# Reading a Minibinder Interface with NIS_0363

Target, UPF0763 protein NIS_0363 from Nitratiruptor sp.: MNIEKSNGKSLMTKINNLAKELGIENPQGVTIVRLEDTEDPNKKTLELVQGSWESKAPWFVIDKEEKVHVLSTLESILHLIRSLNEAKYENFNLKLEKAILENLPIDFNDVWVVAMSEIQKRLTESKNKNLLDIDIKKLVKDIKKHHPNLFMQLKDLQFPPQGHQ

Starting minibinder: GAKIIVIPSPNGDAIVLAQPPGSPDTPYFIFPVEDENPPEKLLEQIQALLEALEEMYEEEPSEEIEEIIDLVEEIIDELEDFLDN

In silico complex, binder last:
Amino acid sequence: MNIEKSNGKSLMTKINNLAKELGIENPQGVTIVRLEDTEDPNKKTLELVQGSWESKAPWFVIDKEEKVHVLSTLESILHLIRSLNEAKYENFNLKLEKAILENLPIDFNDVWVVAMSEIQKRLTESKNKNLLDIDIKKLVKDIKKHHPNLFMQLKDLQFPPQGHQ
Amino acid sequence: GAKIIVIPSPNGDAIVLAQPPGSPDTPYFIFPVEDENPPEKLLEQIQALLEALEEMYEEEPSEEIEEIIDLVEEIIDELEDFLDN
Repeated sequence: MNIEKSNGKSLMTKINNLAKELGIENPQGVTIVRLEDTEDPNKKTLELVQGSWESKAPWFVIDKEEKVHVLSTLESILHLIRSLNEAKYENFNLKLEKAILENLPIDFNDVWVVAMSEIQKRLTESKNKNLLDIDIKKLVKDIKKHHPNLFMQLKDLQFPPQGHQ
Repeated sequence: GAKIIVIPSPNGDAIVLAQPPGSPDTPYFIFPVEDENPPEKLLEQIQALLEALEEMYEEEPSEEIEEIIDLVEEIIDELEDFLDN
């Protein structure tokens, strides 16, 4: 089965890029199958284009419209989505950490506990419950306004007077 | 050969479950990667899959279908969380 036509070369580039994104070490050895219709509308066949029926890596599927799909287990899909959610929450936490540090906390963990409590309160009061709607910079400014004792004040940053001159 | 089940979806695309030869007993799912909004399209397809599985369960209950339903429900929950629904 020949995917080396002009359109097929574009498909191979897409498949190689996807294989790299999935962490497959040998993208040129990946299993590629073609999804074909049968006379029965409830049945389809797979035709091996490249690779092996015994491959454990994700398989790439090319349909009759030359679109690329991925064949994966439902468990692998769940794991991928959980990893994406974990990355989303880690990104939020890193942005919060940066915003807190930029405001010169006396003790980072004290501000962090207040921030987490305030975030939980806002998520509970919001019907959307959307973490990404929280303006992190404004949240930290609000904490600083209501808990100025948790942050360094301008007087704490002053140098001693230089004497008479 | 691969074990293939085709489930029609409301948007006209087919949802395909497959079990390739020599693979684990867990069913495989073919999902698109070229759509403009793949996570939202995947959610629609997975929701349609759940509806079809629930109909199959009502017609012929089995532990295998129930386990697949539980897994699909977890996927929907995680995907809705990712999409902030």

The binder's first strand lies beside target Lys44 to Leu46, its third strand pairs with target Val70 and Ser72, and its second helix follows the target helix from Leu74 to Tyr89.

All structures and effects on binding here are computed rather than measured. Each step modifies the template, the best binder so far, and is judged against it.

## Step 1

Problem: Binder Asp35 and Pro39 lack steady contacts, Asp81 touches target Asn85, Lys88 and Tyr89, and Asp84 salt-bridges target Lys88. What does Asp35Ser + Pro39Phe + Asp81Glu + Asp84Gly do?

Solution: It ranks slightly better and becomes the template. Phe39 reaches target Ile81 and Leu84, Glu81 leans on target Tyr89, and Gly84 forfeits the salt bridge. Added hydrophobic burial may outweigh that loss, though no replacement is isolated here.

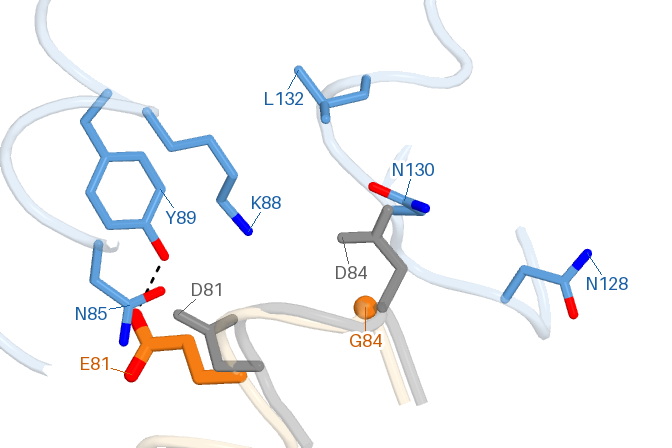
Asp81Glu + Asp84Gly near target Asn85, Lys88, Tyr89 and Asn130, with old side chains gray, new ones orange and target residues blue. Throughout, dashed lines are the polar contacts of just the one model drawn; the text follows the consensus of the predictions, so the two can differ.

## Step 2

Problem: Ile4, in the binder's first strand, rests against target Lys44, Thr45 and Leu46. How does Ile4Gln fare?

Solution: It is predicted to be neutral, and the template stays. Gln4 only grazes the target strand, but binder Lys3 gains a backbone hydrogen bond to target Leu46, perhaps compensating.

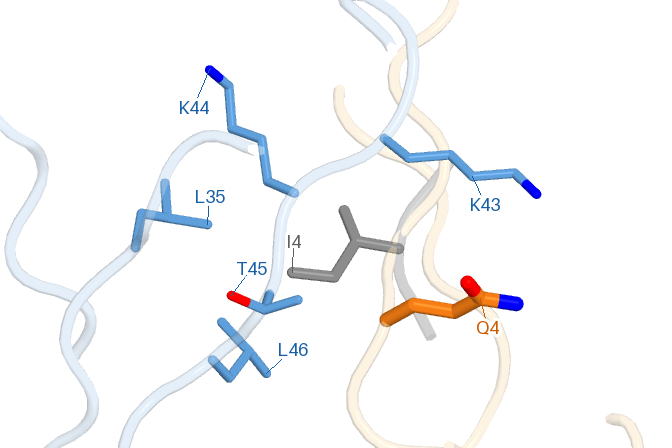
Ile4Gln beside target Leu35 and Lys43 to Leu46.

## Step 3

Problem: Ile75, in the binder's second helix, touches target Leu74, Ile77 and Leu78. What follows from Ile75Val?

Solution: The ranking hardly moves, so Ile75 remains. The shorter valine retains only target Leu78; new contacts elsewhere may offset the loss.

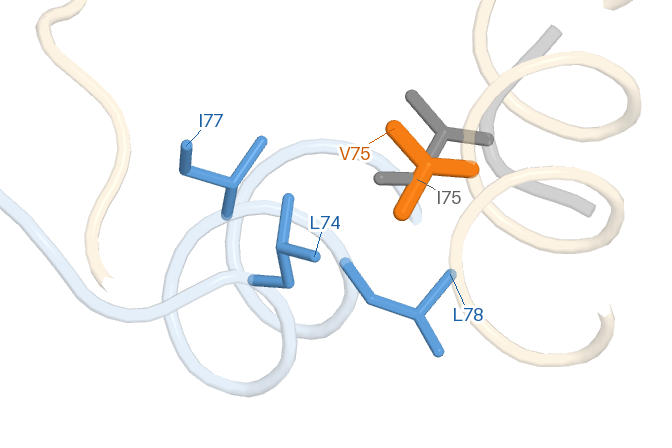
Ile75Val facing target Leu74, Ile77 and Leu78.

## Step 4

Problem: Binder Ala2 touches target Leu46, while second-strand Ile15 has no steady partner. What about Ala2Pro + Ile15Tyr?

Solution: The pair ties with the template in silico and is set aside. Pro2 hydrogen-bonds through the backbone with target Thr45 and Leu46 and meets target Trp53, while Tyr15 finds no lasting contact. These gains do not explain the tie.

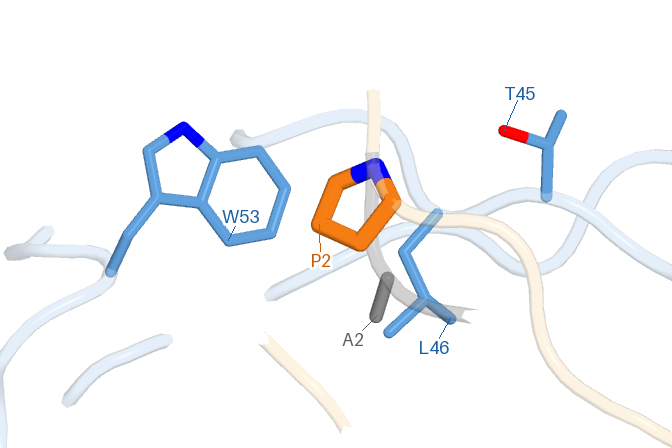
Ala2Pro near target Thr45, Leu46 and Trp53.

## Step 5

Problem: Leu79, in the binder's second helix, sits against target Ile81. How does Leu79Met compare?

Solution: The modelled interaction is essentially unchanged, and leucine stays. Methionine reaches the same partner, suggesting that either hydrophobic chain serves.

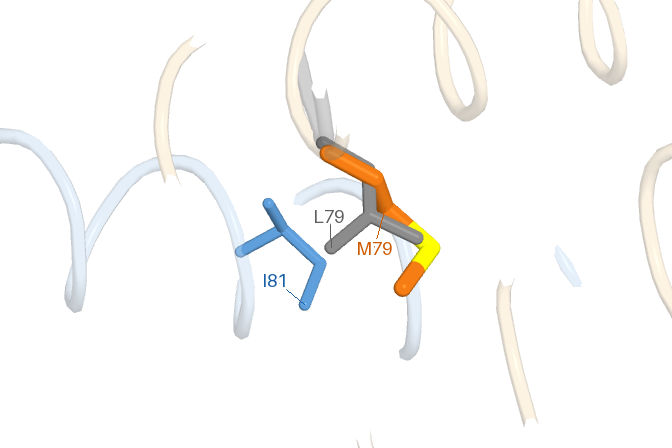
Leu79Met beside target Ile81.

## Step 6

Problem: Binder loop residue Ala18 brushes target Leu71. What does Ala18Asn do?

Solution: It ranks about level and is dropped. Asn18 has no steady target contact, so this position probably contributes little.

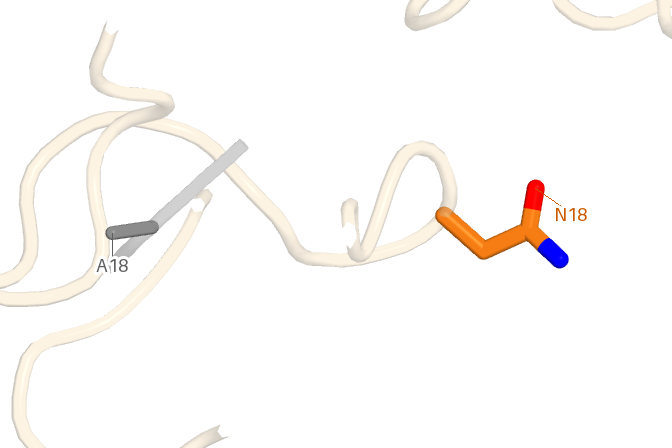
Ala18Asn, with the old binder laid onto the new pose and no target residue close enough to draw.

## Step 7

Problem: Binder loop residue Asn11 lacks steady contacts; Glu81 meets target Asn85, Lys88 and Tyr89. Where does Asn11Glu + Glu81Asp land?

Solution: About even in the prediction, leaving the template unchanged. Glu11 finds no partner, and Asp81 keeps the hydrogen bonds but loses packing against target Tyr89. Glutamate's extra length therefore seems dispensable.

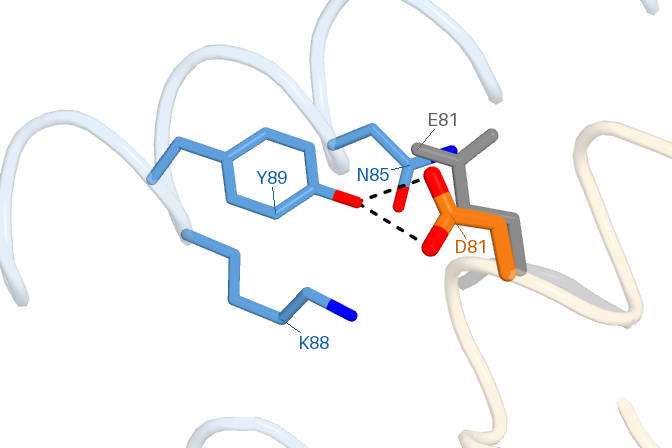
Glu81Asp near target Asn85, Lys88 and Tyr89.

## Step 8

Problem: Binder Ile4 touches target Lys44 to Leu46, and third-strand Tyr28 covers target Leu71, Ser72 and Thr73. What comes of Ile4Asp + Tyr28Leu?

Solution: The combination is predicted to be neutral and is not kept. Asp4 salt-bridges target Lys43, possibly repaying the lost hydrophobic contact, while Leu28 still reaches target Leu71 and Thr73.

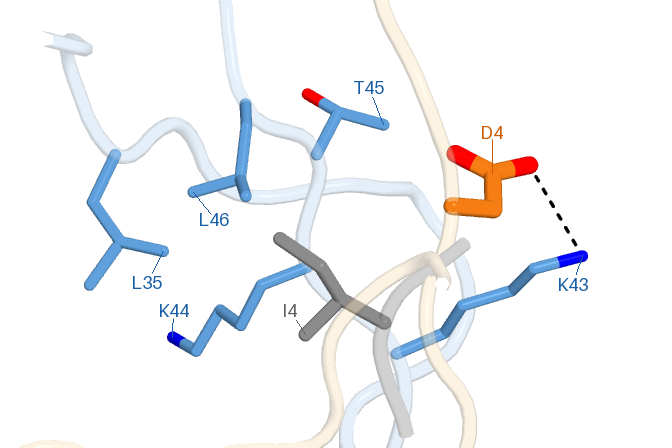
Ile4Asp beside target Leu35 and Lys43 to Leu46.

## Step 9

Problem: Binder Tyr28 covers target Leu71 to Thr73, and Phe82, in the second helix, lies against target Leu84 and Asn85. How does Tyr28Gln + Phe82Val perform?

Solution: It slightly underperforms in silico and is discarded. Gln28 keeps tyrosine's partners, whereas Val82 only skims the target helix. Lost bulk at binder position 82 is a plausible cause, although neither replacement is tested alone.

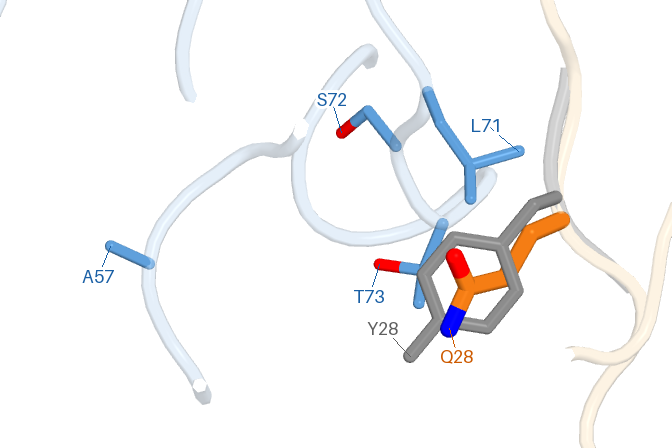
Tyr28Gln near target Ala57, Leu71, Ser72 and Thr73.

## Step 10

Problem: Val72, in the binder's second helix, grazes target Leu74. What is the effect of Val72Asp?

Solution: It ranks about the same, and the template holds. Aspartate's contact is equally marginal, so its charge probably escapes burial at the interface.

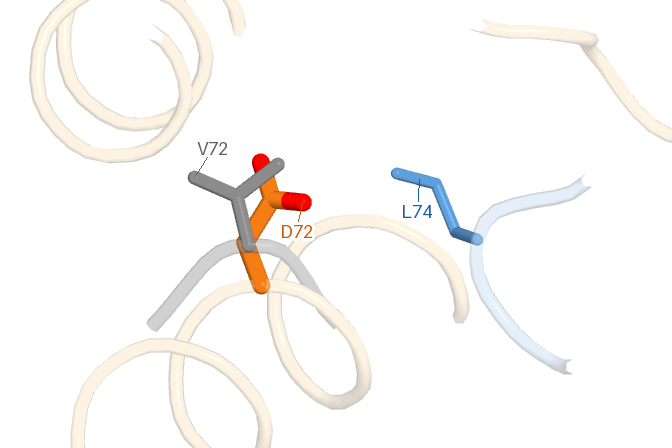
Val72Asp near target Leu74.

## Step 11

Problem: Neither Lys3 nor Ile15, on the binder's first and second strands, steadily touches the target. What does Lys3Glu + Ile15Tyr do?

Solution: It comes out ahead in the prediction and becomes the template. Glu3 salt-bridges target Lys43, Tyr15 settles against target Leu35 and Lys44, and binder Ala2 and Ile4 gain backbone hydrogen bonds to that target strand. Since Tyr15 is also present in the neutral step 4, the charge reversal may be what secures this pairing.

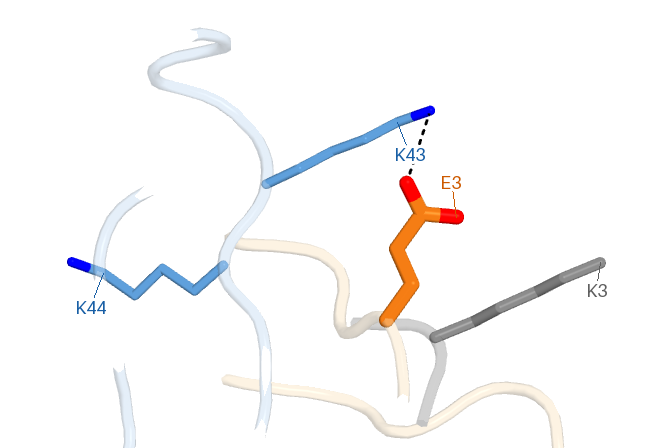
Lys3Glu beside target Lys43 and Lys44.

## Step 12

Problem: Binder Ala2, just before the first strand, now both touches target Leu46 and hydrogen-bonds to its backbone. How does Ala2Pro fare here?

Solution: The modelled interaction gets stronger, and Pro2 joins the template. It keeps those contacts, adds a backbone hydrogen bond with target Thr45 and reaches target Trp53. Its rigid ring may steady the strand's end. This design differs from that of step 4 only by Glu3, which suggests the benefit depends on that neighbour.

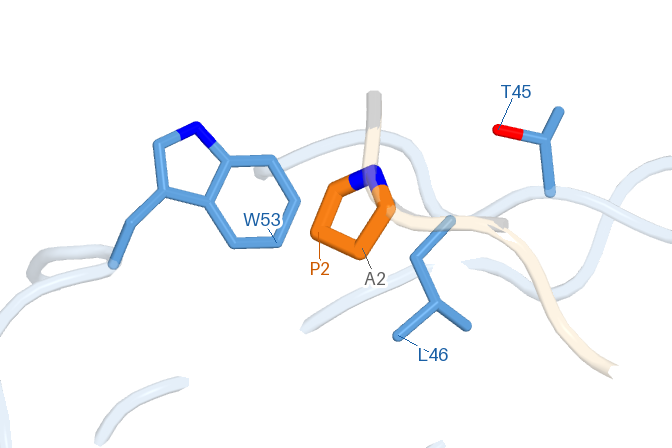
Ala2Pro with target Thr45, Leu46 and Trp53.

## Step 13

Problem: Binder loop residue Val33 touches target Leu18, His69 and Val70, and Ser35 brushes target His69. In the second helix, Ile68 grazes target Leu74, and Phe82 meets target Leu84, Asn85 and Lys88. What about Val33Leu + Ser35Leu + Ile68Val + Phe82Ile?

Solution: It ranks worse and is dropped. Leu35 gains packing against target His69 and Val68 stays peripheral, but Leu33 loses target Val70 and Ile82 loses the backbone hydrogen bond with target Lys88. As in step 9, removing the binder's Phe82 ring may contribute, but the cause is not isolated.

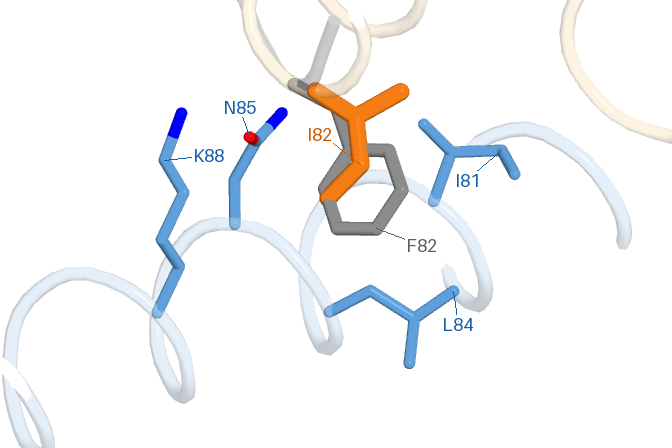
Phe82Ile facing target Ile81, Leu84, Asn85 and Lys88.

## Step 14

Problem: Binder Pro2, Ile4 and Val6 pair through their backbones with target Leu46, Lys44 and Asn42, while Glu81 leans on target Asn85 and Tyr89. What results from Pro2Trp + Ile4Asp + Val6Ser + Glu81Gln?

Solution: It comes out far behind in the prediction, so the template stands. Trp2 and Gln81 keep most contacts, but Asp4 and Ser6 scarcely reach the target, and binder Glu3 loses its salt bridge. Ile4Asp is tolerated in step 8, on an earlier template, so the damage may come from stripping two hydrophobic side chains from a now closely paired strand.

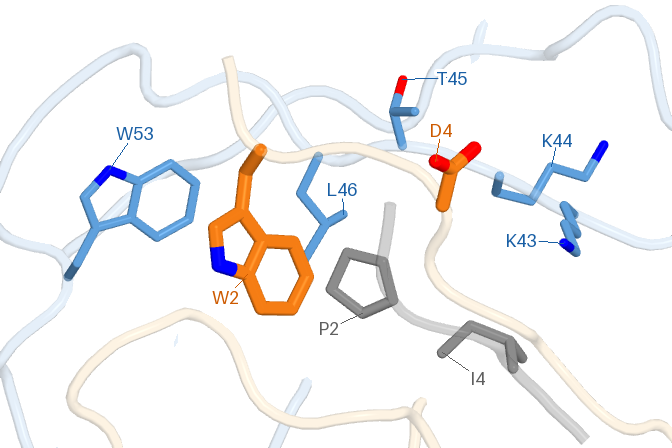
Pro2Trp + Ile4Asp near target Lys43 to Leu46 and Trp53, with the old binder laid onto the new pose.

## Step 15

Problem: Binder Ile4 touches target Leu35, Lys44 and Leu46; third-strand Phe29 meets target Ser72, Leu74 and Ile77. Binder Ala18 and Met56 lack steady contacts. How does Ile4Val + Ala18Gly + Phe29Ile + Met56Lys compare?

Solution: It is predicted to be neutral and is not adopted. Val4 retains isoleucine's contacts, Ile29 loses only target Leu74, and Gly18 and Lys56 remain unengaged. Both strand replacements preserve hydrophobic character and backbone pairing, which probably explains the tolerance.

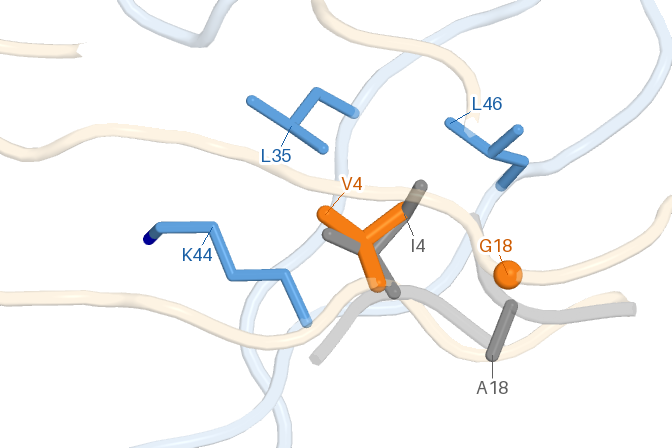
Ile4Val + Ala18Gly, with target Leu35, Lys44 and Leu46.

## What the target wants

The best design comes from step 12 and ranks far better than the start in the prediction. It carries Ala2Pro + Lys3Glu + Ile15Tyr + Asp35Ser + Pro39Phe + Asp81Glu + Asp84Gly.

Final sequence: GPEIIVIPSPNGDAYVLAQPPGSPDTPYFIFPVESENPFEKLLEQIQALLEALEEMYEEEPSEEIEEIIDLVEEIIDELEEFLGN

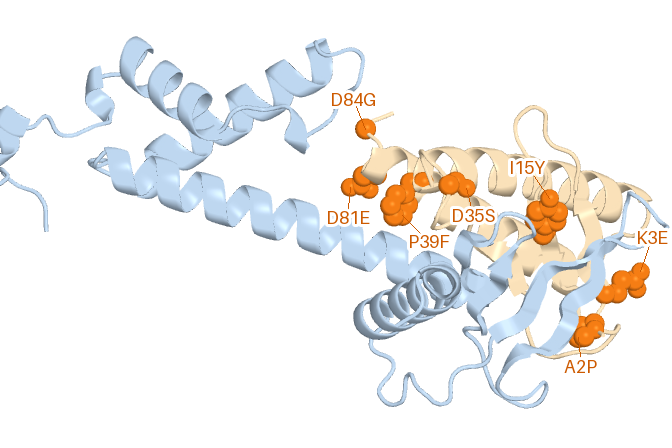
The final complex, with the target pale blue, the binder pale orange and side chains that differ from the start as orange spheres.

The predictions favor a first strand paired closely with target Asn42 to Leu46. That means proline at binder position 2 against target Trp53, together with glutamate at 3 opposite target Lys43, branched hydrophobic residues at 4 and 6, and tyrosine at 15 over target Leu35.

In the favored model, binder Phe29 and Phe31 pair with target Ser72 and Val70. Hydrophobic binder residues at 39, 71, 75, 79 and 82 cover the target helix, while binder Glu74 and Glu78 salt-bridge target Arg82. Conservative replacements at binder positions 4, 75, 79 and 81 appear tolerated.

The predictions argue against making binder positions 4 and 6 polar together and, more tentatively, against shrinking Phe82. Both cautions rest on combined replacements.